# Reshaping a minibinder against an anti-sigma factor antagonist

The target is an anti-sigma factor antagonist from Nitrospirota: MEQGTRHTLTVAVHENAGVTCVALQGSLSATTAEQGTQELKKIIDAGAKKVVVNLEGVDYISSGGIRVLMLAHKQLSNVHGEMKIAAARGMVKEALEASGFNLLNRVYGGSIQLCNTEEEAVAAFQG

The starting design is a 91-residue minibinder: DDYEQFGYPEDRKFYKSLDISGLPKKTKKRLMIIVKFIFFYKKLFKKDKKIQKAIKKLLKKIKKDPKNYKKIKKDYKKLLKFMEKRVKELQ

Structure prediction before any mutation:
Amino acid sequence: MEQGTRHTLTVAVHENAGVTCVALQGSLSATTAEQGTQELKKIIDAGAKKVVVNLEGVDYISSGGIRVLMLAHKQLSNVHGEMKIAAARGMVKEALEASGFNLLNRVYGGSIQLCNTEEEAVAAFQG
Amino acid sequence: DDYEQFGYPEDRKFYKSLDISGLPKKTKKRLMIIVKFIFFYKKLFKKDKKIQKAIKKLLKKIKKDPKNYKKIKKDYKKLLKFMEKRVKELQ
């Protein structure tokens, strides 16, 4: 029964050069997936269109957690917005790479990019 | 369970059926991630017979030789490219 010691997800939002940066902390897992979905939906419903999801503080992500990101991306694409994912580390980065983002983008009609840092992701919206 | 057990019960049953004792802990986690995504795509593409056939073939290969992570990763990358090509052809 050894899983991550966290069953929590914390969401913080800040603006950076017209980009809505969503900092996630903890785990994006089956236990927190509903919370993650609602938090991201709320941000997009409030009108955010250029979104960076910063995963620096995330120590665990499941296939359900990746689905949370894909659903938020789909919502953004419906309002002509865009999502970038930044600062994933360790096994979280490996899980994101294994997900097959080229295929996922094609399936969902999106252009999710993985960026090394939040600053890189914000800069990509400028250029 | 370290990974999501409430999403796709079939992937958990398949993963637990694999004889992977002796693999490093990180390699087991990497294999678990691959298995979870195979079943995610199995559900996503349930109506595509060619993709279902390719997935079934990969799952059989994994079950036959589950400790060979390097080959499994290579075959999984081929499956991803095949599915990508199929989706592109249908668009």

The site runs from a target loop containing Y60 and S62, through the helix beginning at S63, to a largely nonpolar stretch from M91 to Y108 that also carries the charged E94 and R106. The binder meets it with its N-terminal loop and helices 2 and 4. All structures and binding effects here are computed predictions, not measurements.

## The N-terminal loop and its neighbours

Variant E4->K, scored against the target: a predicted gain in affinity. Neither side chain makes a lasting target contact from the binder's loop, so direct contacts do not explain the gain, although the charge reverses and the pose shifts. This becomes the best design so far.

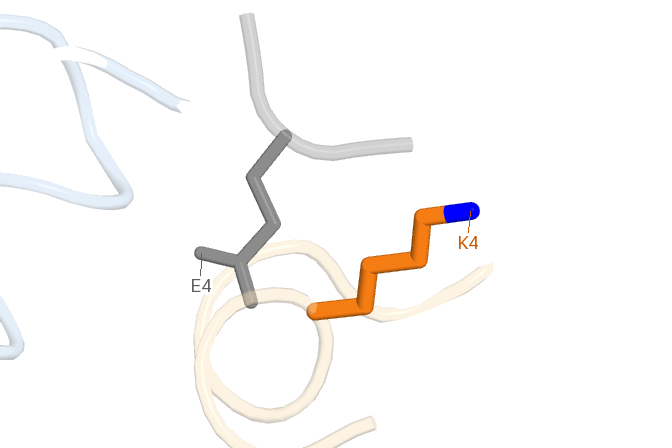
E4->K with the old binder laid onto the new pose, old side chain gray and new orange; target residues, blue in close-ups, are too distant to appear. Each close-up shows one of several predicted models, with close polar atoms joined by dashes; the text counts only contacts that most of the models share.

The K29->R variant is predicted to bind about as strongly as the best design so far. On helix 2, lysine grazes target M91, whereas arginine rests on target Y60, and binder E84 picks up target N102. These contacts bring no clear benefit, so K29 stays.

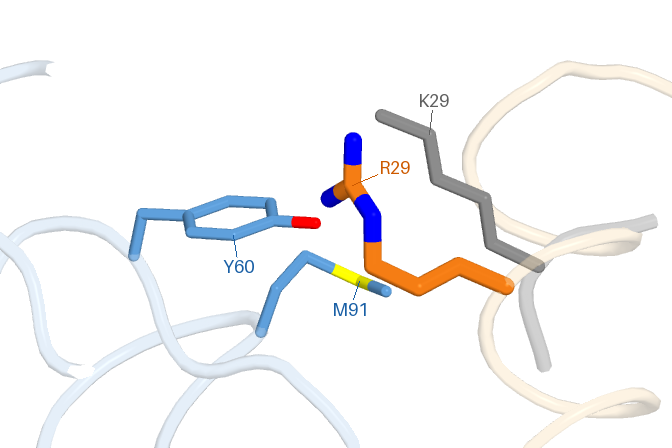
K29->R with target Y60 and M91.

If you make K4->V, G7->D, K36->S and E84->D together, predicted binding goes up. In a shifted pose, V4 lies against target Y60, while D7 hydrogen-bonds to target S62 and S63 and the backbone of A30, S63 and G64. Neither position had a steady contact before. S36 only brushes target S63, where lysine packed, and D84 keeps the salt bridge to target R106.

Aspartate suits the start of a helix, where backbone NH groups lack partners, so D7 plausibly helps, but this variant cannot apportion credit. All four substitutions are carried forward.

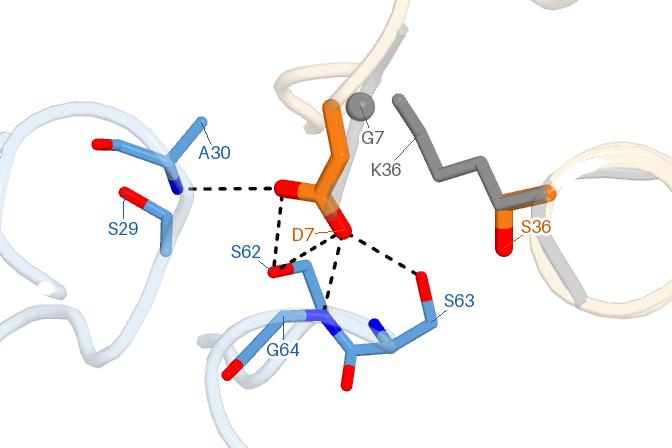
G7->D and K36->S with target S29, A30, S62, S63 and G64, the old binder laid onto the new pose.

Variant D1->S, D7->F, F40->M and F45->L, scored against the target: little change in predicted affinity. F7 trades the aspartate's hydrogen bonds for packing on target G64, M40 loses target R67, and S1 grazes target Q3. L45 withdraws from target L103, while binder L44 moves from target V107 to Y108. Gains and losses may cancel, and the set is not kept.

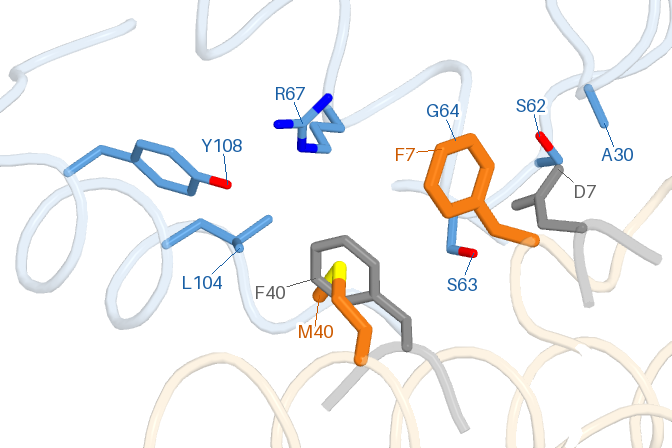
D7->F and F40->M with target S62, S63, G64, R67 and L104.

The V4->F variant is expected to bind about as strongly. Valine contacts target Y60, and phenylalanine instead reaches target I61 and S62. The larger side chain seems to offer an even exchange, and V4 stays.

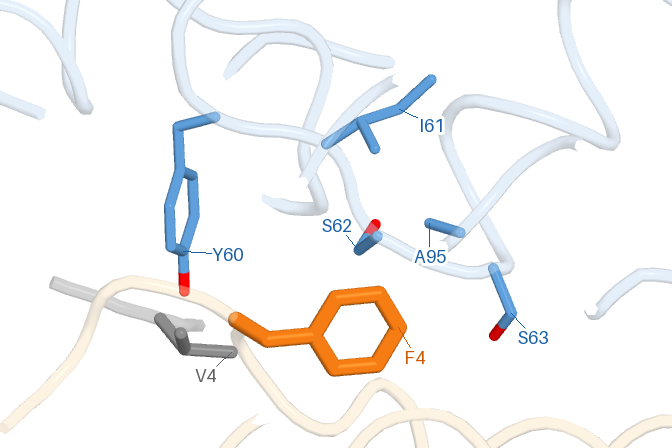
V4->F with target Y60, I61 and S62.

## Helix 4 and the polar contacts

If you make Y76->Q, predicted binding goes down. Both side chains hydrogen-bond from helix 4 to the backbone of target A98, so the local contacts do not explain the loss. The rigid ring may help position the binder, since Y3 replaces V4 against target Y60 in this variant. Y76 stays.

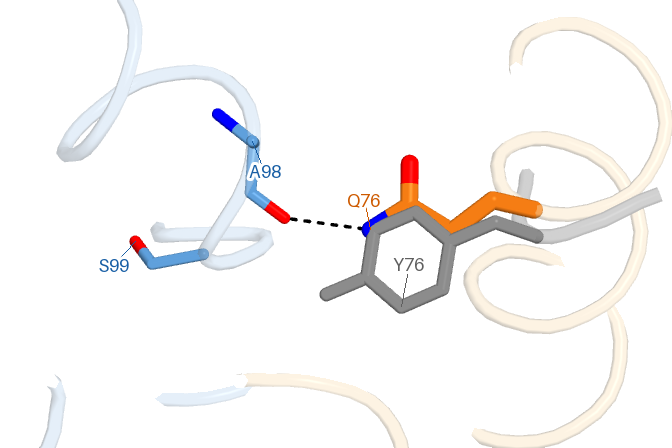
Y76->Q with target A98 and S99.

Variant D7->L, scored against the target: a predicted loss in affinity. Leucine cannot reproduce the hydrogen bonds around target S62, S63 and G64, and finds no stable contact of its own. Binder F6 takes over from V4 at target Y60. The polar network appears worth having, and D7 is retained.

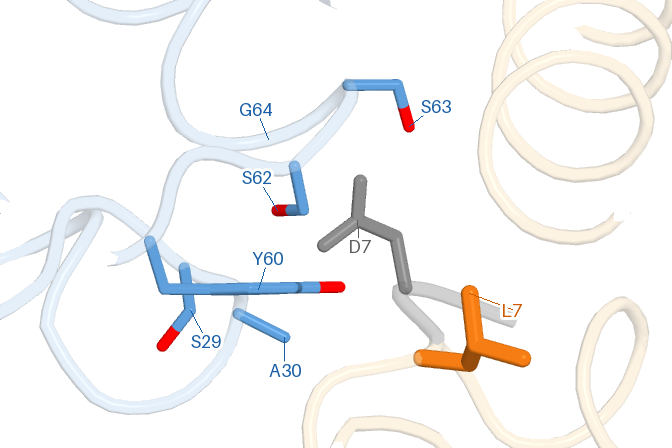
D7->L with target A30, Y60, S62, S63 and G64.

The variant with K29->F, M83->E, D84->Q and Q91->D is predicted to bind far less strongly. The pose shifts: E83 loses target L103, D91 loses target R106, and Q84 swaps the R106 salt bridge for a hydrogen bond to the L103 backbone. F29 adds packing on target A95. A charge beside nonpolar L103 and the lost ion pair are both plausible costs. None of these substitutions is kept.

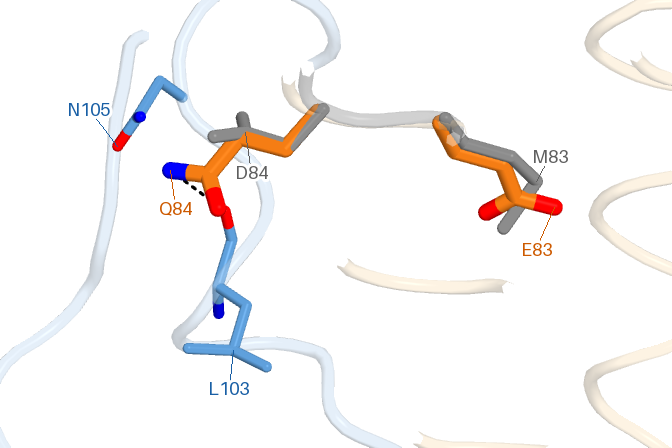
D84->Q and M83->E with target L103 and N105, the old binder laid onto the new pose.

If you make D2->H, D7->H, Y8->G and K88->R, modelled binding goes down. H7 touches target S63 without the aspartate's hydrogen bonds, H2 only skims target D59 and Y60, and G8 gives up a faint contact with target S63. R88 still places a positive charge near target R106. The missing hydrogen bonds probably contribute, and the variant is dropped.

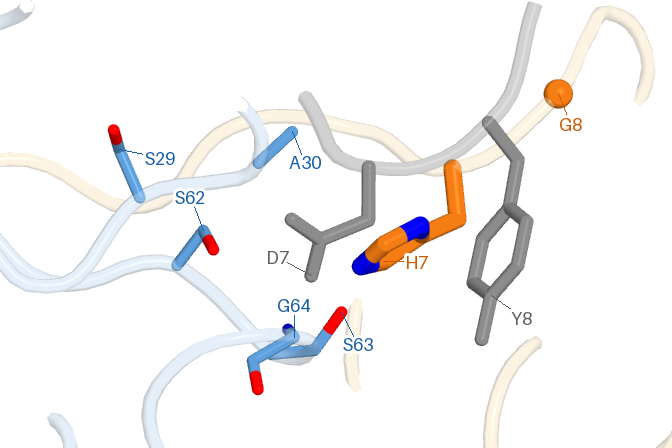
D7->H and Y8->G with target A30, S62, S63 and G64.

## Helix 2 and the surface around target L103

Variant F45->L, scored against the target: a predicted gain in affinity. Phenylalanine lies against target L103 and V107, whereas leucine hardly reaches V107, but neighbouring binder L44 now packs against target Y108. Removing the ring may let this part of helix 2 settle more comfortably. L45 joins the best design so far.

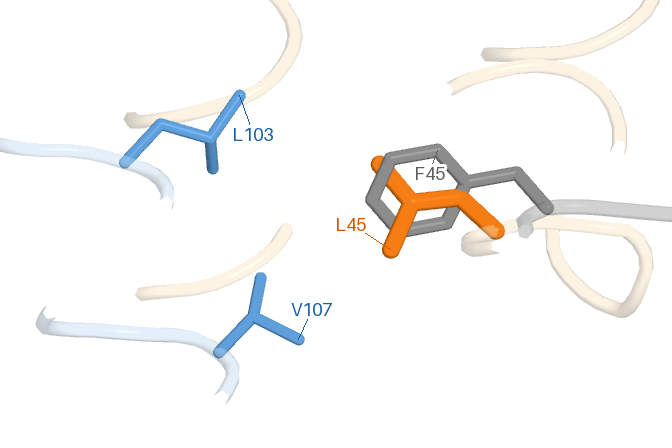
F45->L with target L103 and V107.

The variant with F6->A, Y41->A, L44->A and K88->Y is expected to bind much less strongly. It cannot be placed reliably on the target, so its contacts are unknown. Beforehand, Y41 hydrogen-bonds to the backbone of target S99 and G100 and covers L103 and L104, while L44 covers target V107 and Y108. Alanines probably leave that surface poorly filled, though the other substitutions may matter too. The set is discarded.

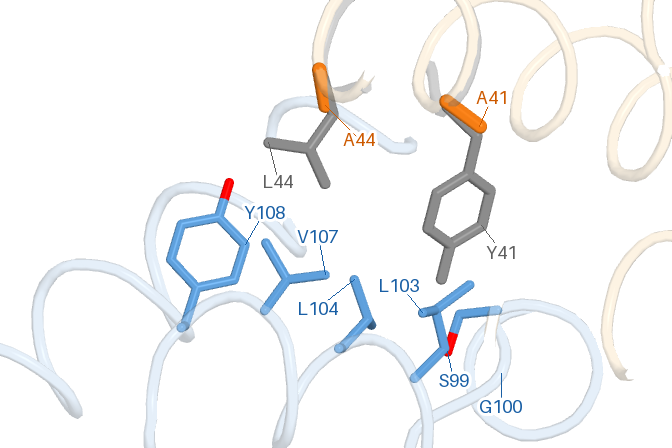
Y41->A and L44->A, laid onto the earlier design's pose, with target S99, G100, L103, L104, V107 and Y108.

If you make E89->K, predicted binding stays about the same. Neither residue at this helix 4 position holds a target contact, which may be why charge reversal matters little. E89 stays.

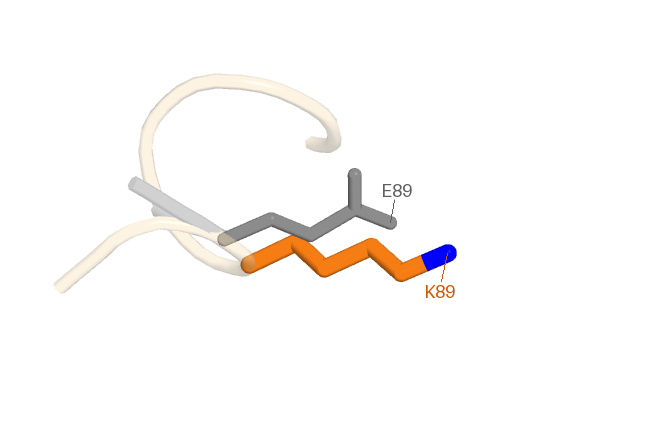
E89->K, with no target residue near enough to draw.

Variant K26->N, Y41->L, L45->M and V87->Q, scored against the target: a large predicted loss in affinity. L41 lacks the tyrosine's hydrogen bonds and scarcely reaches target L103 and L104, while N26 pulls back from target M91. M45 packs against target L103 and V107, and Q87 keeps valine's partners but brings a polar amide to them. Position 41 is one likely cause among several, and nothing is carried forward.

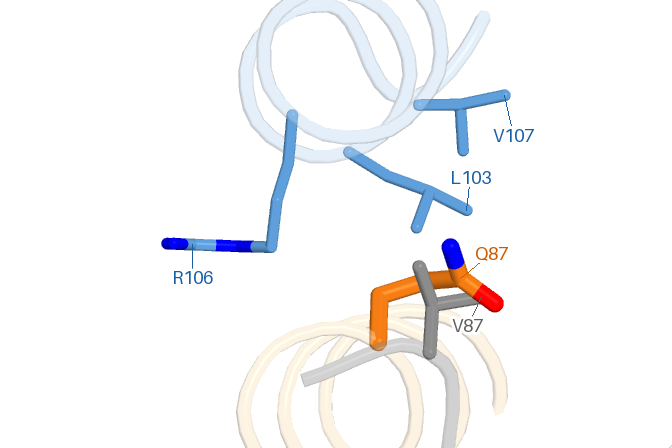
V87->Q with target L103, R106 and V107.

The variant with F6->L, I33->F, L45->W and D84->F is predicted to bind far less strongly. F84 spreads over target L103, L104 and V107 but forfeits the R106 salt bridge, and F33 adds target M91. L6 and W45 find no steady partner. Binder L44 loses target Y108, and binder V87 loses target R106 and V107, suggesting that added bulk disturbs the existing fit. The variant is set aside.

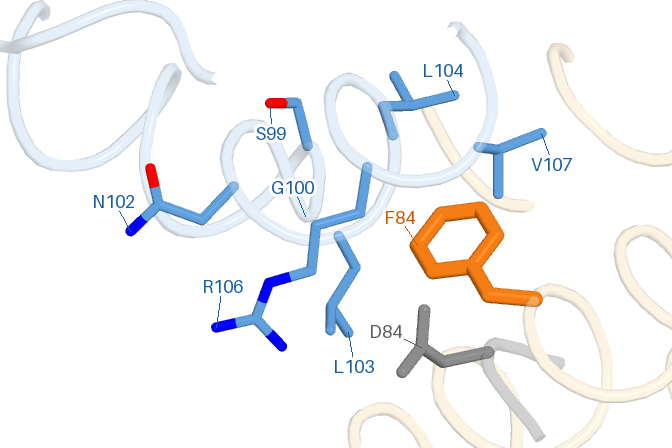
D84->F with target L103, L104, R106 and V107.

If you make I20->V, computed binding stays roughly level. This binder loop position makes no persistent target contact with either side chain, so trimming one carbon seems immaterial. I20 stays.

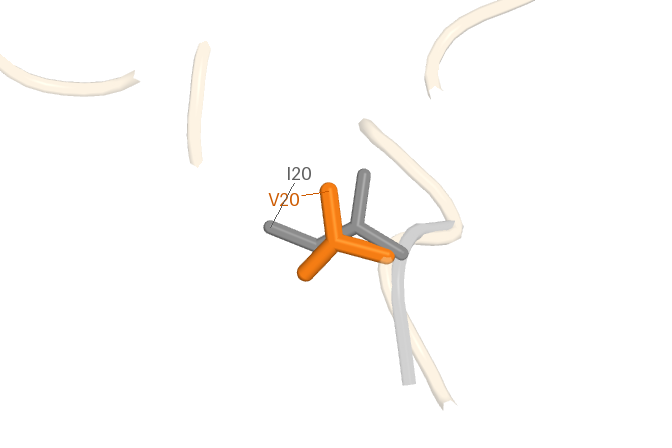
I20->V, with no target residue close enough to show.

## Where both helices meet target A98 to V107

Variant M83->Y, scored against the target: a large predicted loss in affinity. Tyrosine keeps methionine's contact with target L103 and adds V107, yet binder F40, L44 and L80 lose target R67, Y108 and G100, respectively. A rigid ring may wedge the surfaces apart where flexible methionine fits. M83 is retained.

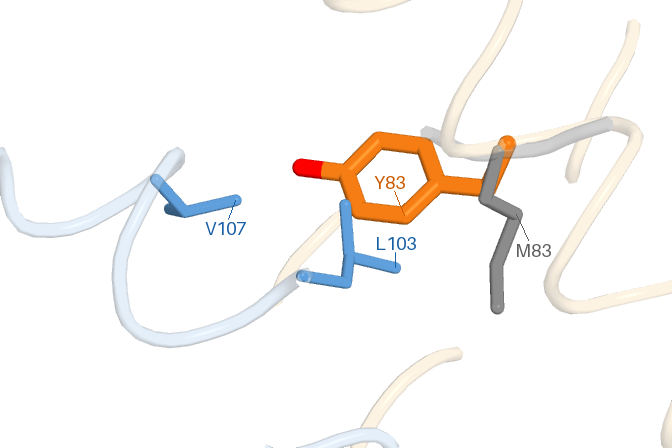
M83->Y with target L103 and V107.

The variant with D7->I, Y76->S, D84->T and Q91->V is expected to bind far less strongly. No trustworthy pose emerges. The replaced residues all make polar contacts, with the target's S62 to G64 segment, A98 or R106, so changing them together probably removes several anchors at once. The best design so far stands.

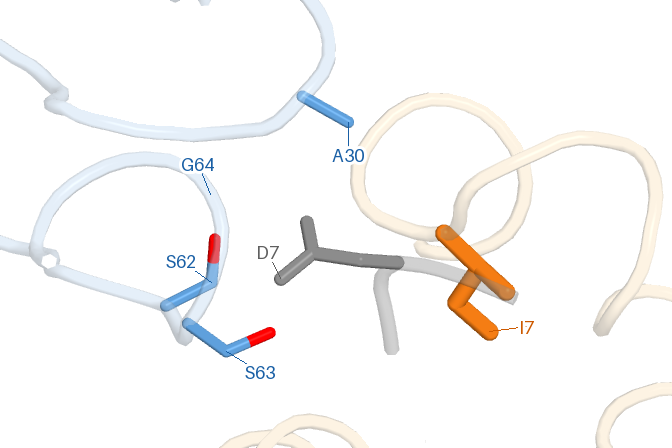
D7->I with target A30, S62, S63 and G64.

If you make Y41->V, predicted binding goes down sharply. Valine still meets target L103 but loses L104 and the hydrogen bonds to the S99 and G100 backbone. This single substitution suggests that the site needs tyrosine's combination of a broad ring and a far-reaching hydroxyl. Y41 stays.

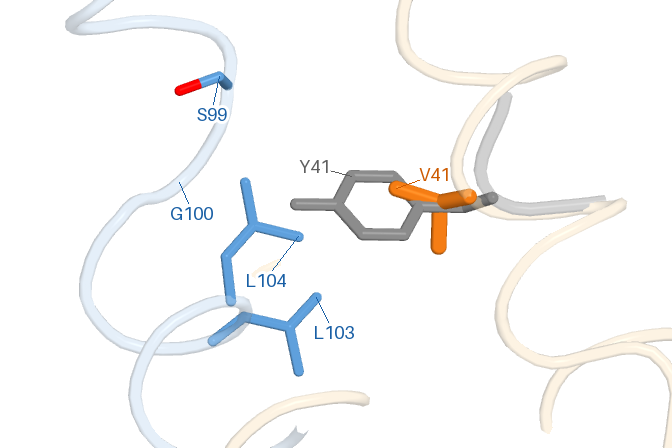
Y41->V with target S99, G100, L103 and L104.

Variant D84->Q, scored against the target: a predicted loss in affinity. Neutral glutamine remains against target L103 but gives up both packing and the salt bridge with target R106, and binder K26 loses target M91. The negative charge appears useful here, so D84 stays.

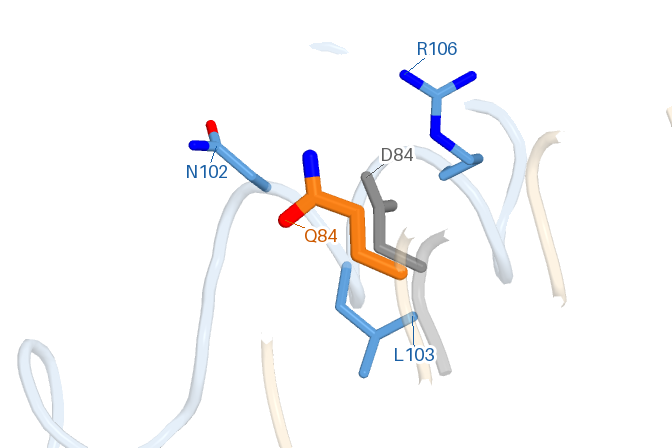
D84->Q with target N102, L103 and R106.

## The whole interface

The best design overall carries E4->V, G7->D, K36->S, F45->L and E84->D, and is predicted to bind far better than the start: DDYVQFDYPEDRKFYKSLDISGLPKKTKKRLMIIVSFIFFYKKLLKKDKKIQKAIKKLLKKIKKDPKNYKKIKKDYKKLLKFMDKRVKELQ

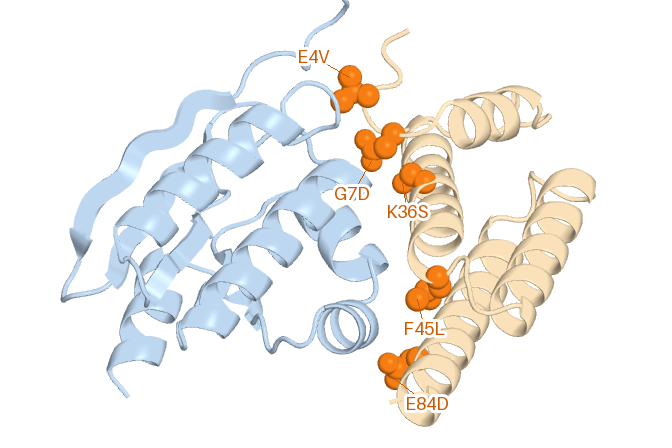
The final complex, target pale blue and binder pale orange, with side chains that differ from the start as orange spheres.

The predictions favor a snug nonpolar interface with well-placed polar anchors. On the binder, these anchors are aspartate at 7 for the helix start at target S63, tyrosine at 41 for the backbone of target S99 and G100, tyrosine at 76 beside target A98, and an acidic residue at 84 for target R106.

Around them, binder F37, F40, L44, M83 and V87 supply hydrophobic packing, with leucine preferred to phenylalanine at 45 and either valine or phenylalanine accepted at 4. The predictions disfavor shortening Y41, replacing D7 with leucine, neutralizing D84 or putting tyrosine at 83. Near target L103 and V107, they favor side chains that leave their neighbours' contacts intact over added bulk.